Designing a minibinder for photosystem reaction center subunit H

The target is photosystem reaction center subunit H from Bradyrhizobium: MPSVKGRASKILNEYGAAQFELIGKAVVLTDGKAGTVENVWLDEMHGLRISIKGHDGRWPVSTIKLVEP

The starting design is a 92-residue minibinder: SESLDTKLWRLFLKTLRQLNKVFSKKKNKKLPKPKRGEKISKLIKRLDIILDLMDKVENGEDEDEIEKEFNELDKEVEKDEEEIEEEEEEEN

Computed backbone of the complex, before any changes:
């Protein structure tokens, strides 16, 4: 049974990963769109989401893939 | 009335949103505002304190003392919210 601390710790870890590993990186969305991660957003109902420069919308972190050279 | 768990969860999310706003802002080059790094460090420490309070509730520690600490943090979070709002107005 997840505790409130466990939920908070998980979100904090996911936020750190997104902020320090994804911001400024080129990614591809599941629908084939590509772009640079611009911002991280926290949605109480939906969790951690990211925005892509030049595209409207916010996407769950689980739906993006980094473009590696 | 709300449980301490719910109050702490909401405070945690609010504090994390404040941290994200600090990360999202361009570096302020004007004189004498608190450094971005100092704000980030403060907010990260506050998140750790909130996590510790959550742990204390889970461990069954004295809720009156925990709520007292929560109230102090809540005041600090509100003060920081006002400061962030002022900085946003100055940038526009």
């Amino acid at each position: 049974m997840p505790s409130v601390k466990g939920r908070a710790s998980k979100i904090l870890n996911e936020y750190g990963a997104a902020q320090f590993e994804l911001i400024g990186k080129a990614v591809v969305l599941t629908d084939g769109k590509a772009g640079t991660v611009e911002n991280v957003w926290l949605d109480e109902m939906h969790g951690l989401r990211i925005s892509i420069k030049g595209h409207d919308g916010r996407w769950p972190v689980s739906t993006i893939k980094l473009v590696e050279p | 009335s709300e449980s301490l768990d719910t109050k702490l969860w909401r405070l945690f999310l609010k504090t994390l949103r404040q941290l994200n706003k600090v990360f999202s802002k361009k570096k302020n080059k004007k004189l004498p505002k608190p450094k971005r790094g100092e704000k980030i460090s403060k907010l990260i420490k506050r998140l750790d304190i909130i996590l510790d309070l959550m742990d204390k509730v889970e461990n069954g520690e004295d809720e009156d003392e925990i709520e007292k600490e929560f109230n102090e943090l809540d005041k600090e979070v509100e003060k920081d919210e006002e400061e962030i709002e002022e900085e946003e107005e100055e940038e526009n």

All structures and outcomes here are model predictions, and experiments might show different effects on binding.

1. Problem: What happens when Leu51Asp puts an acidic side chain into the binder's second helix? Solution: The variant ranks far worse, and the starting design remains the working design. Leu51 rests against the target's Ala8, whereas with aspartate the binder cannot be placed reliably on the target. Alanine's methyl group offers a charge no partner, so the likely cost is replacing a hydrophobic contact with a group that prefers water.

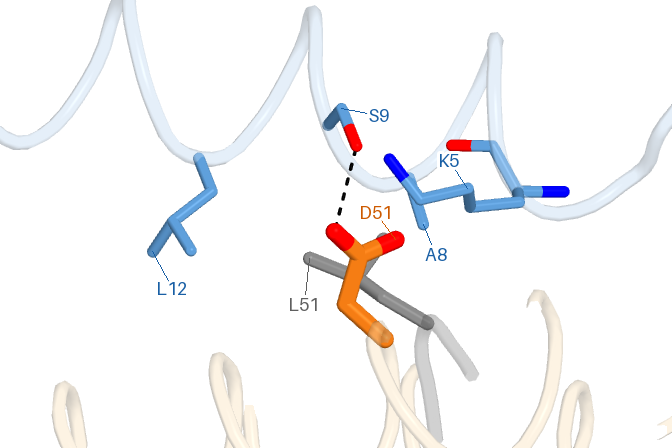
Leu51Asp near the target's Lys5, Ala8, Ser9 and Leu12, with the old side chain gray, the new one orange and target residues blue. Here and below, any dashes link polar atoms that lie close in one sampled model; the text follows the consensus of the predictions, so the two can differ.

2. Problem: How does the design respond to Phe12Gln, in its first helix? Solution: It comes out far behind in the prediction, and Phe12 stays. The aromatic ring also lies against the target's Ala8, and the glutamine variant has no dependable docked position. A flexible chain ending in a polar amide is probably a poor replacement for a broad nonpolar face at this spot.

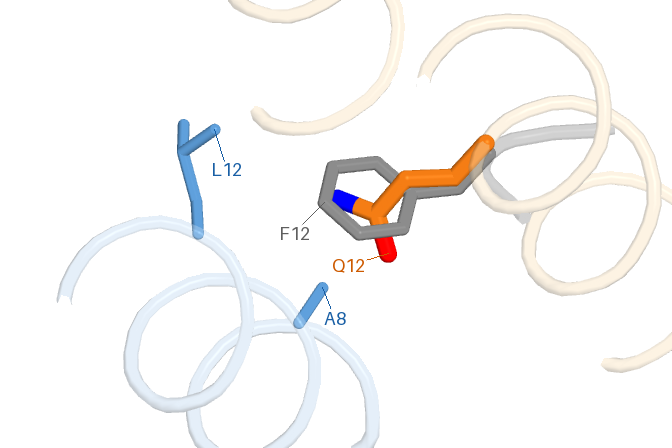
Phe12Gln beside the target's Ala8 and Leu12, with the variant laid onto the earlier design's pose.

3. Problem: What does a positive charge do in the second helix, with Leu51Lys? Solution: This variant ranks worse and is dropped. Leucine's contact with the target's Ala8 again gives way to an uncertain binding arrangement. Since both charges fare badly, the position appears to need nonpolar character. Lysine's longer hydrocarbon stem may explain why its setback is smaller than aspartate's.

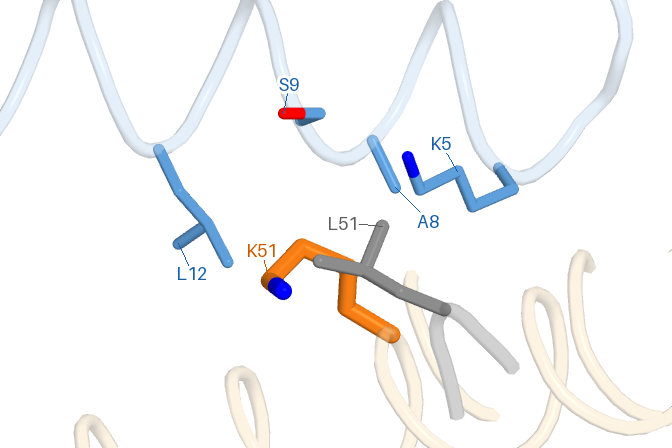
Leu51Lys with the target's Lys5, Ala8, Ser9 and Leu12.

4. Problem: What follows from Asp5Tyr, near the start of the first helix? Solution: The design ranks far worse, so Asp5 is retained. The aspartate touches the target's Val4, but with tyrosine no convincing complex emerges. An aromatic ring might seem a natural neighbor for valine, and the contacts do not explain the loss. Added bulk and the missing negative charge are both possible causes.

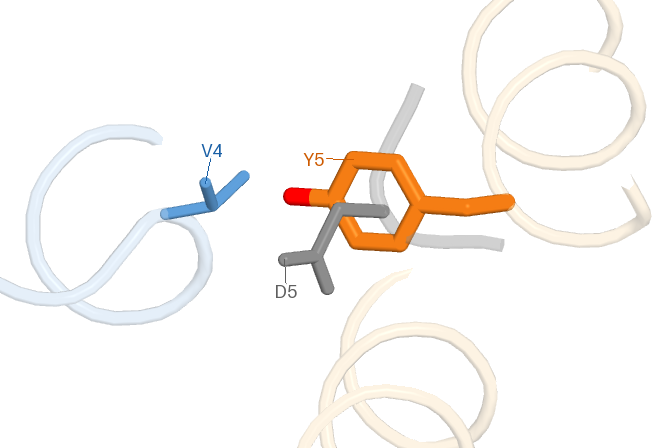
Asp5Tyr next to the target's Val4.

5. Problem: Asn20Asp exchanges an amide for a similarly sized carboxylate in the first helix; how does it fare? Solution: It falls behind in the prediction and is discarded. Asn20 lies against the target's Tyr15 and forms hydrogen bonds with that residue and the backbone of Val40. With aspartate, the binder's placement becomes uncertain. A carboxylate cannot donate hydrogen bonds and is costly to shield from water, either of which could matter here.

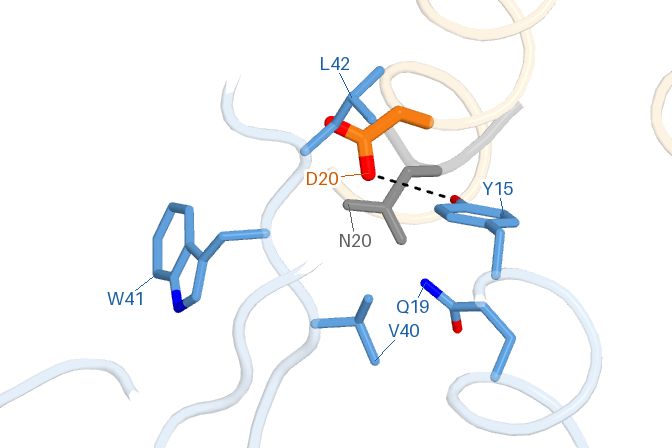
Asn20Asp among the target's Tyr15, Gln19, Val40, Trp41 and Leu42.

6. Problem: What is the effect of Phe23Lys, toward the end of the first helix? Solution: The ranking is about the same, and the working design keeps phenylalanine. Its ring contacts the target's Tyr15, Gln19 and Phe20. Lysine instead touches Trp41 and forms hydrogen bonds with Tyr15, Gln19, Asn39 and the Val40 backbone. Nearby, the binder's Asn20 trades its bond to Tyr15 for one to the target's Leu42 backbone, and other nonpolar contacts shift. The gains and losses seem to cancel.

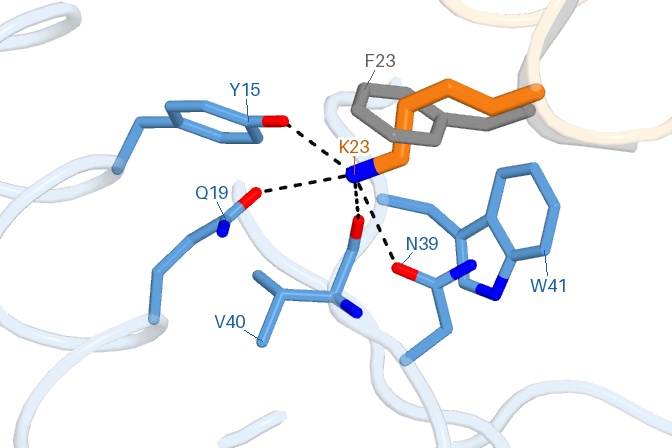
Phe23Lys with the target's Tyr15, Gln19, Asn39, Val40 and Trp41, the old binder laid onto the new pose.

7. Problem: What comes of combining Trp9Phe in the first helix with Lys68Ala in the third? Solution: The pair ranks better and enters the working design. Phe9 keeps tryptophan's contacts with the target's Val4, Arg7, Ala8 and Ile11 and adds Glu44, while the binder's Leu13 now reaches Ile11. Position 68 makes no lasting contact with the target in either form. The smaller ring may settle more comfortably against the target helix, but this step cannot separate the two substitutions.

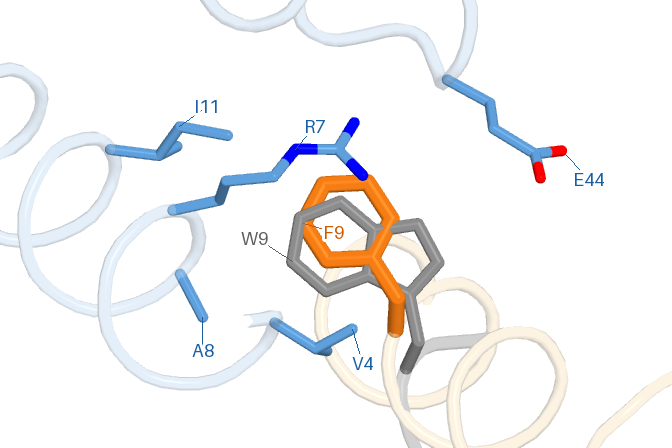
Trp9Phe with the target's Val4, Arg7, Ala8, Ile11 and Glu44.

8. Problem: How do Arg17Lys and Asn20Met, one turn apart in the first helix, fare together? Solution: They come out ahead in the prediction, and both are carried forward. Arg17 touches the target's Leu42 and hydrogen-bonds to its backbone, whereas Lys17 forms a salt bridge with Glu44. Met20 gives up asparagine's hydrogen bonds, which in the working design go to Tyr15 and Gln19, and nestles among Tyr15, Trp41 and Leu42. The binder's Ser24 also meets Trp41, as neighboring contacts rearrange. A flexible nonpolar chain plausibly suits this aromatic and aliphatic patch, though either substitution could be responsible.

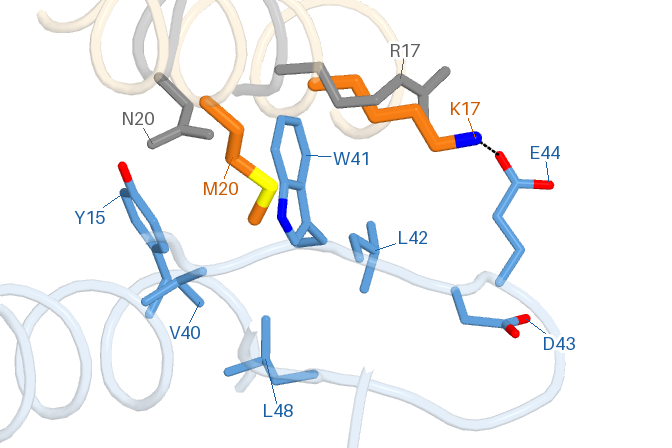
Asn20Met and Arg17Lys near the target's Tyr15, Trp41, Leu42 and Glu44.

9. Problem: Where does Phe23Arg, in the first helix, leave the design? Solution: It ranks better and becomes the working design. By now Phe23 touches only the target's Gln19. Arginine preserves that contact and adds a hydrogen bond to Tyr15, although the binder's Leu13 loses touch with the target's Leu42. A long hydrogen-bond donor appears to suit these polar groups. Lysine also bonds to Tyr15 in step 6 without a gain, but with different neighbors, so the two are not directly comparable.

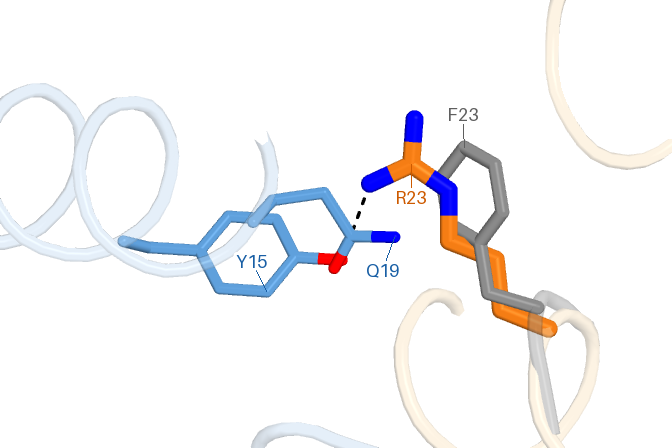
Phe23Arg beside the target's Tyr15 and Gln19.

10. Problem: What do Ser24Phe, at the end of the first helix, and Glu81Gln, in the third, do together? Solution: The result is level with the working design, and neither is kept. Ser24 touches the target's Trp41, and phenylalanine extends this to Glu38 and Asn39. The binder's Lys17 and Met20 also gain contacts, while position 81 stays clear of the target. A wider footprint brings no evident benefit, perhaps because the ring's added neighbors are polar.

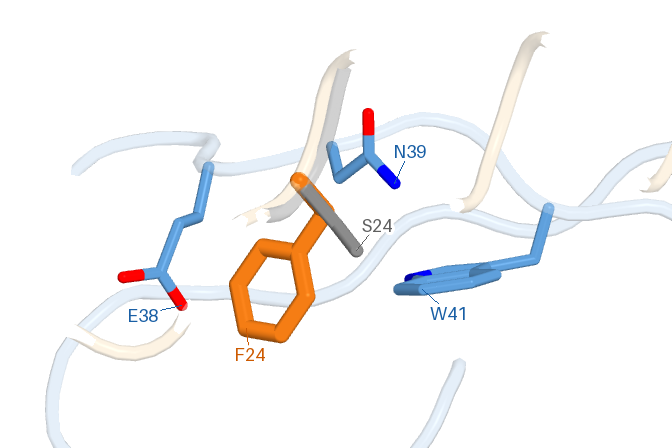
Ser24Phe with the target's Glu38, Asn39 and Trp41.

11. Problem: What is the result of Lys27Arg with Asn28Lys, in the loop after the first helix? Solution: The ranking barely moves, and the loop stays as it is. Neither position engages the target consistently before or after. The extra positive charge presumably faces water and has little bearing on the interface.

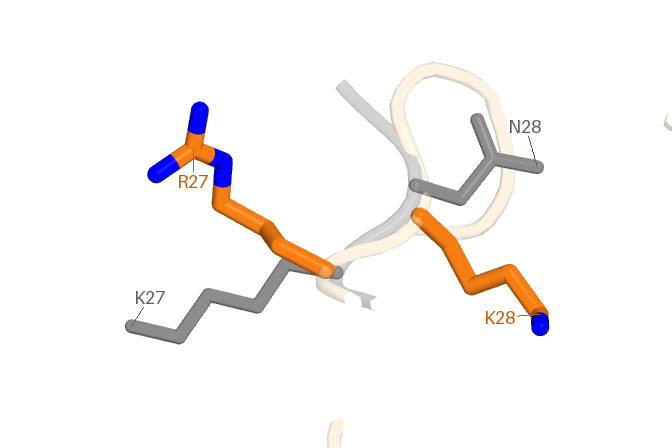
Lys27Arg and Asn28Lys, with no target residue close enough to be drawn.

12. Problem: How does the design take Leu47Val, which shortens a side chain in the second helix? Solution: The two versions rank about equally, so leucine remains. Leu47 only grazes the target's Leu12, while valine makes firmer contact with it, and the binder's Phe12 picks up the target's Ile11. Both side chains are hydrophobic, and either seems adequate at this edge of the interface.

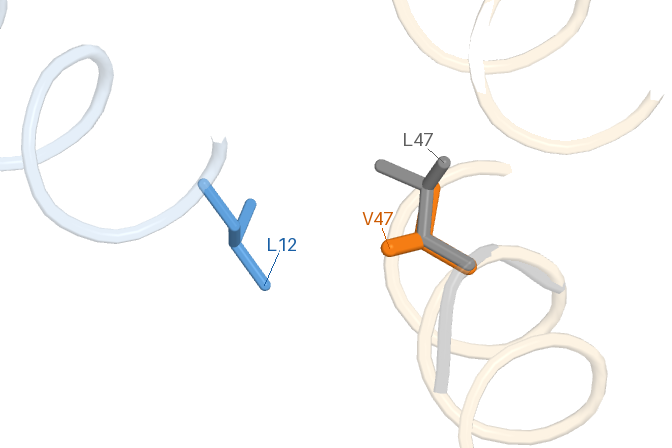
Leu47Val next to the target's Leu12.

13. Problem: What happens with Met20Ser in the first helix and Asp55Glu in the second? Solution: The variant comes out far behind in the prediction and is set aside. Ser20 still touches the target's Tyr15 and Trp41, but replaces methionine's nonpolar contact with Leu42 by a hydrogen bond to its backbone. Glu55 preserves aspartate's salt bridge to Lys5. The binder's Arg23 loses both Tyr15 and Gln19, and new contacts from its Leu16 and Leu51 evidently do not compensate. Serine leaving the patch underfilled is the likelier cause, although the pairing prevents a firm assignment.

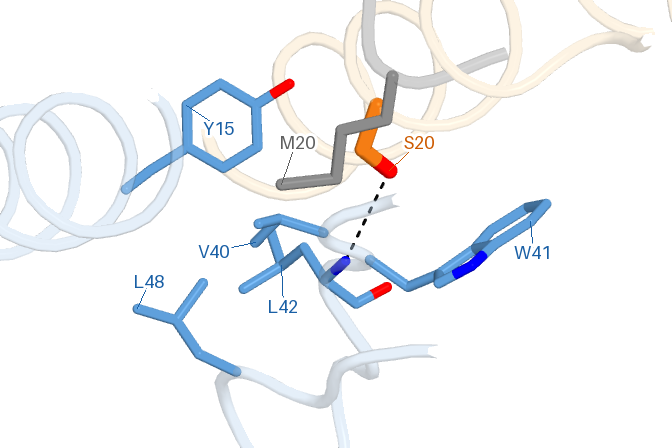
Met20Ser among the target's Tyr15, Val40, Trp41, Leu42 and Leu48.

14. Problem: What does the branched side chain of Met54Ile do in the second helix? Solution: It makes no real difference to the ranking, and Met54 is retained. Methionine spans the target's Val4, Lys5 and Ala8, while the shorter isoleucine misses Ala8. Meanwhile the binder's Glu58 gains hydrogen bonds to the backbone of Val4 and Lys5, which may offset the lost contact.

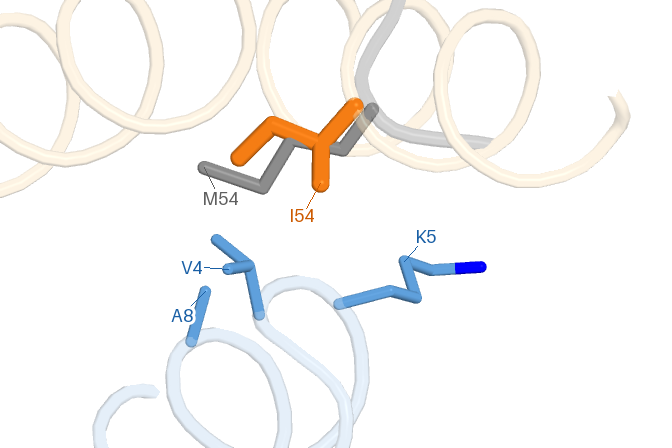
Met54Ile with the target's Val4, Lys5 and Ala8.

15. Problem: How does Lys17Arg fare, restoring the original residue at this first-helix position? Solution: It ties with the working design, which keeps lysine. The salt bridge to the target's Glu44 disappears, and arginine leans against Leu42 instead. That bridge therefore looks dispensable. Because this reverses half of step 8 at no apparent cost, it suggests that Met20 supplies most of that gain.

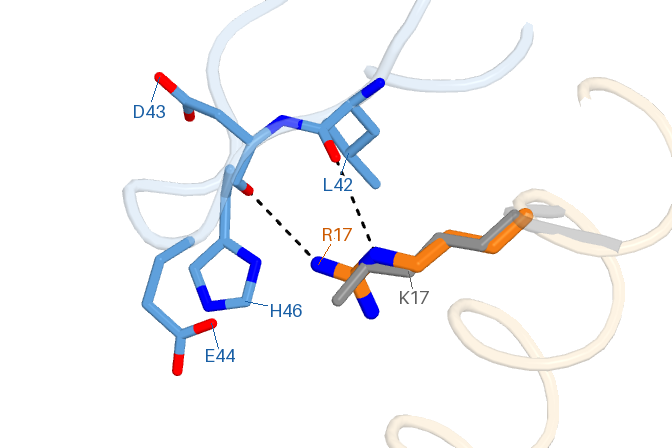
Lys17Arg near the target's Leu42, Asp43, Glu44 and His46.

16. Problem: What follows from Asn28Lys in the loop together with Glu65Ala in the third helix? Solution: The ranking is essentially unchanged, and neither is adopted. Both positions lack a persistent target contact with either residue. As in step 11, making the binder more positive away from the interface has little predicted effect.

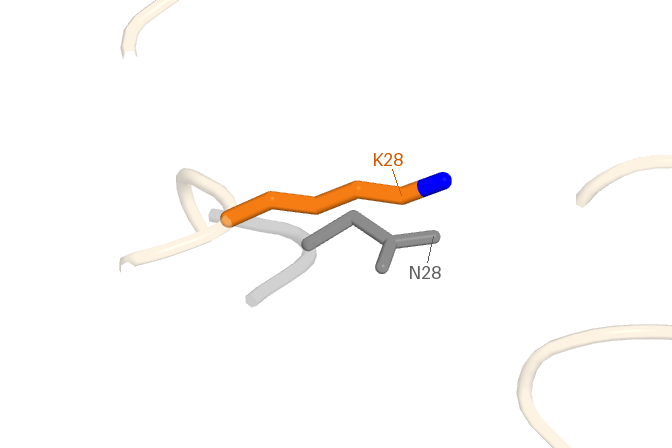
Asn28Lys, with no target residue near enough to be shown.

17. Problem: What is the outcome of Lys17Arg in the first helix plus Asp55Asn in the second? Solution: The variant comes out even in the prediction, leaving the working design unchanged. Arg17 again exchanges the target's Glu44 for Leu42. Asn55 still touches Lys5 but cannot form a salt bridge, and the binder's Glu58 gains a hydrogen bond to the target's Ser3. Neither salt bridge appears essential, though the new contacts may provide some compensation.

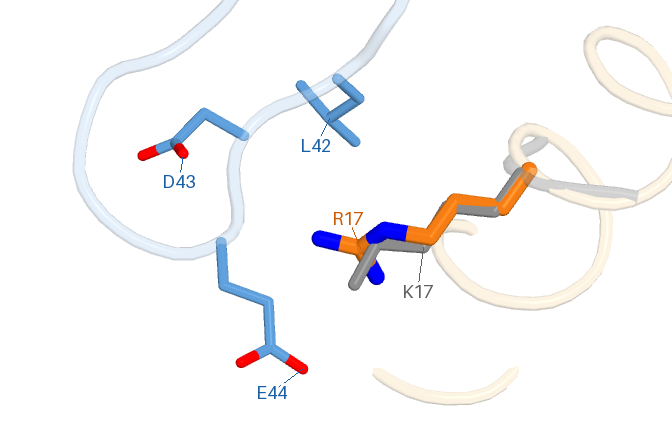
Lys17Arg beside the target's Leu42, Asp43 and Glu44.

The best design overall is the one from step 9, carrying Trp9Phe, Arg17Lys, Asn20Met, Phe23Arg and Lys68Ala. It ranks far better than the start, and its interface is predicted with confidence.

Its sequence is: SESLDTKLFRLFLKTLKQLMKVRSKKKNKKLPKPKRGEKISKLIKRLDIILDLMDKVENGEDEDEIEAEFNELDKEVEKDEEEIEEEEEEEN

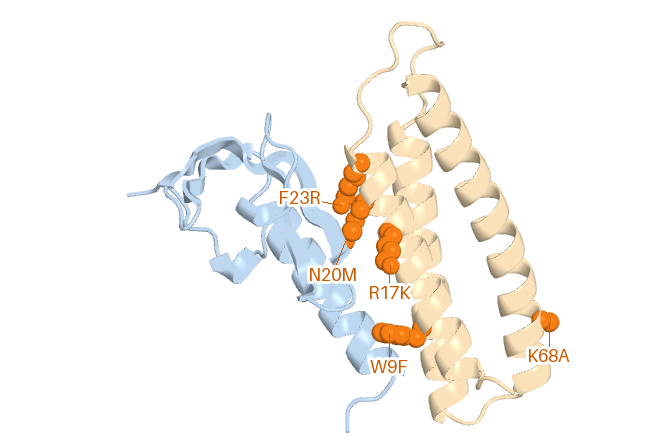
The whole final complex, with the target pale blue, the binder pale orange and side chains that differ from the start as orange spheres.

For this target, the predictions favor a nonpolar cover over the helical surface around its Val4, Ala8, Ile11 and Leu12. The binder supplies this through aromatic rings at positions 9 and 12, leucine at 51, and methionine or isoleucine at 54. Farther along, they favor a long hydrophobic side chain such as Met20 against the target's Tyr15, Trp41 and Leu42, with Arg23 offering a hydrogen bond to Tyr15. The binder's Leu16 and Leu19 also rest against that tyrosine.

The edges are more forgiving: binder position 17 accepts lysine or arginine, position 47 leucine or valine, and position 55 appears to tolerate asparagine. The changes to avoid, on these predictions, are a charge at 51, glutamine at 12, tyrosine in place of Asp5, and aspartate or probably serine at 20.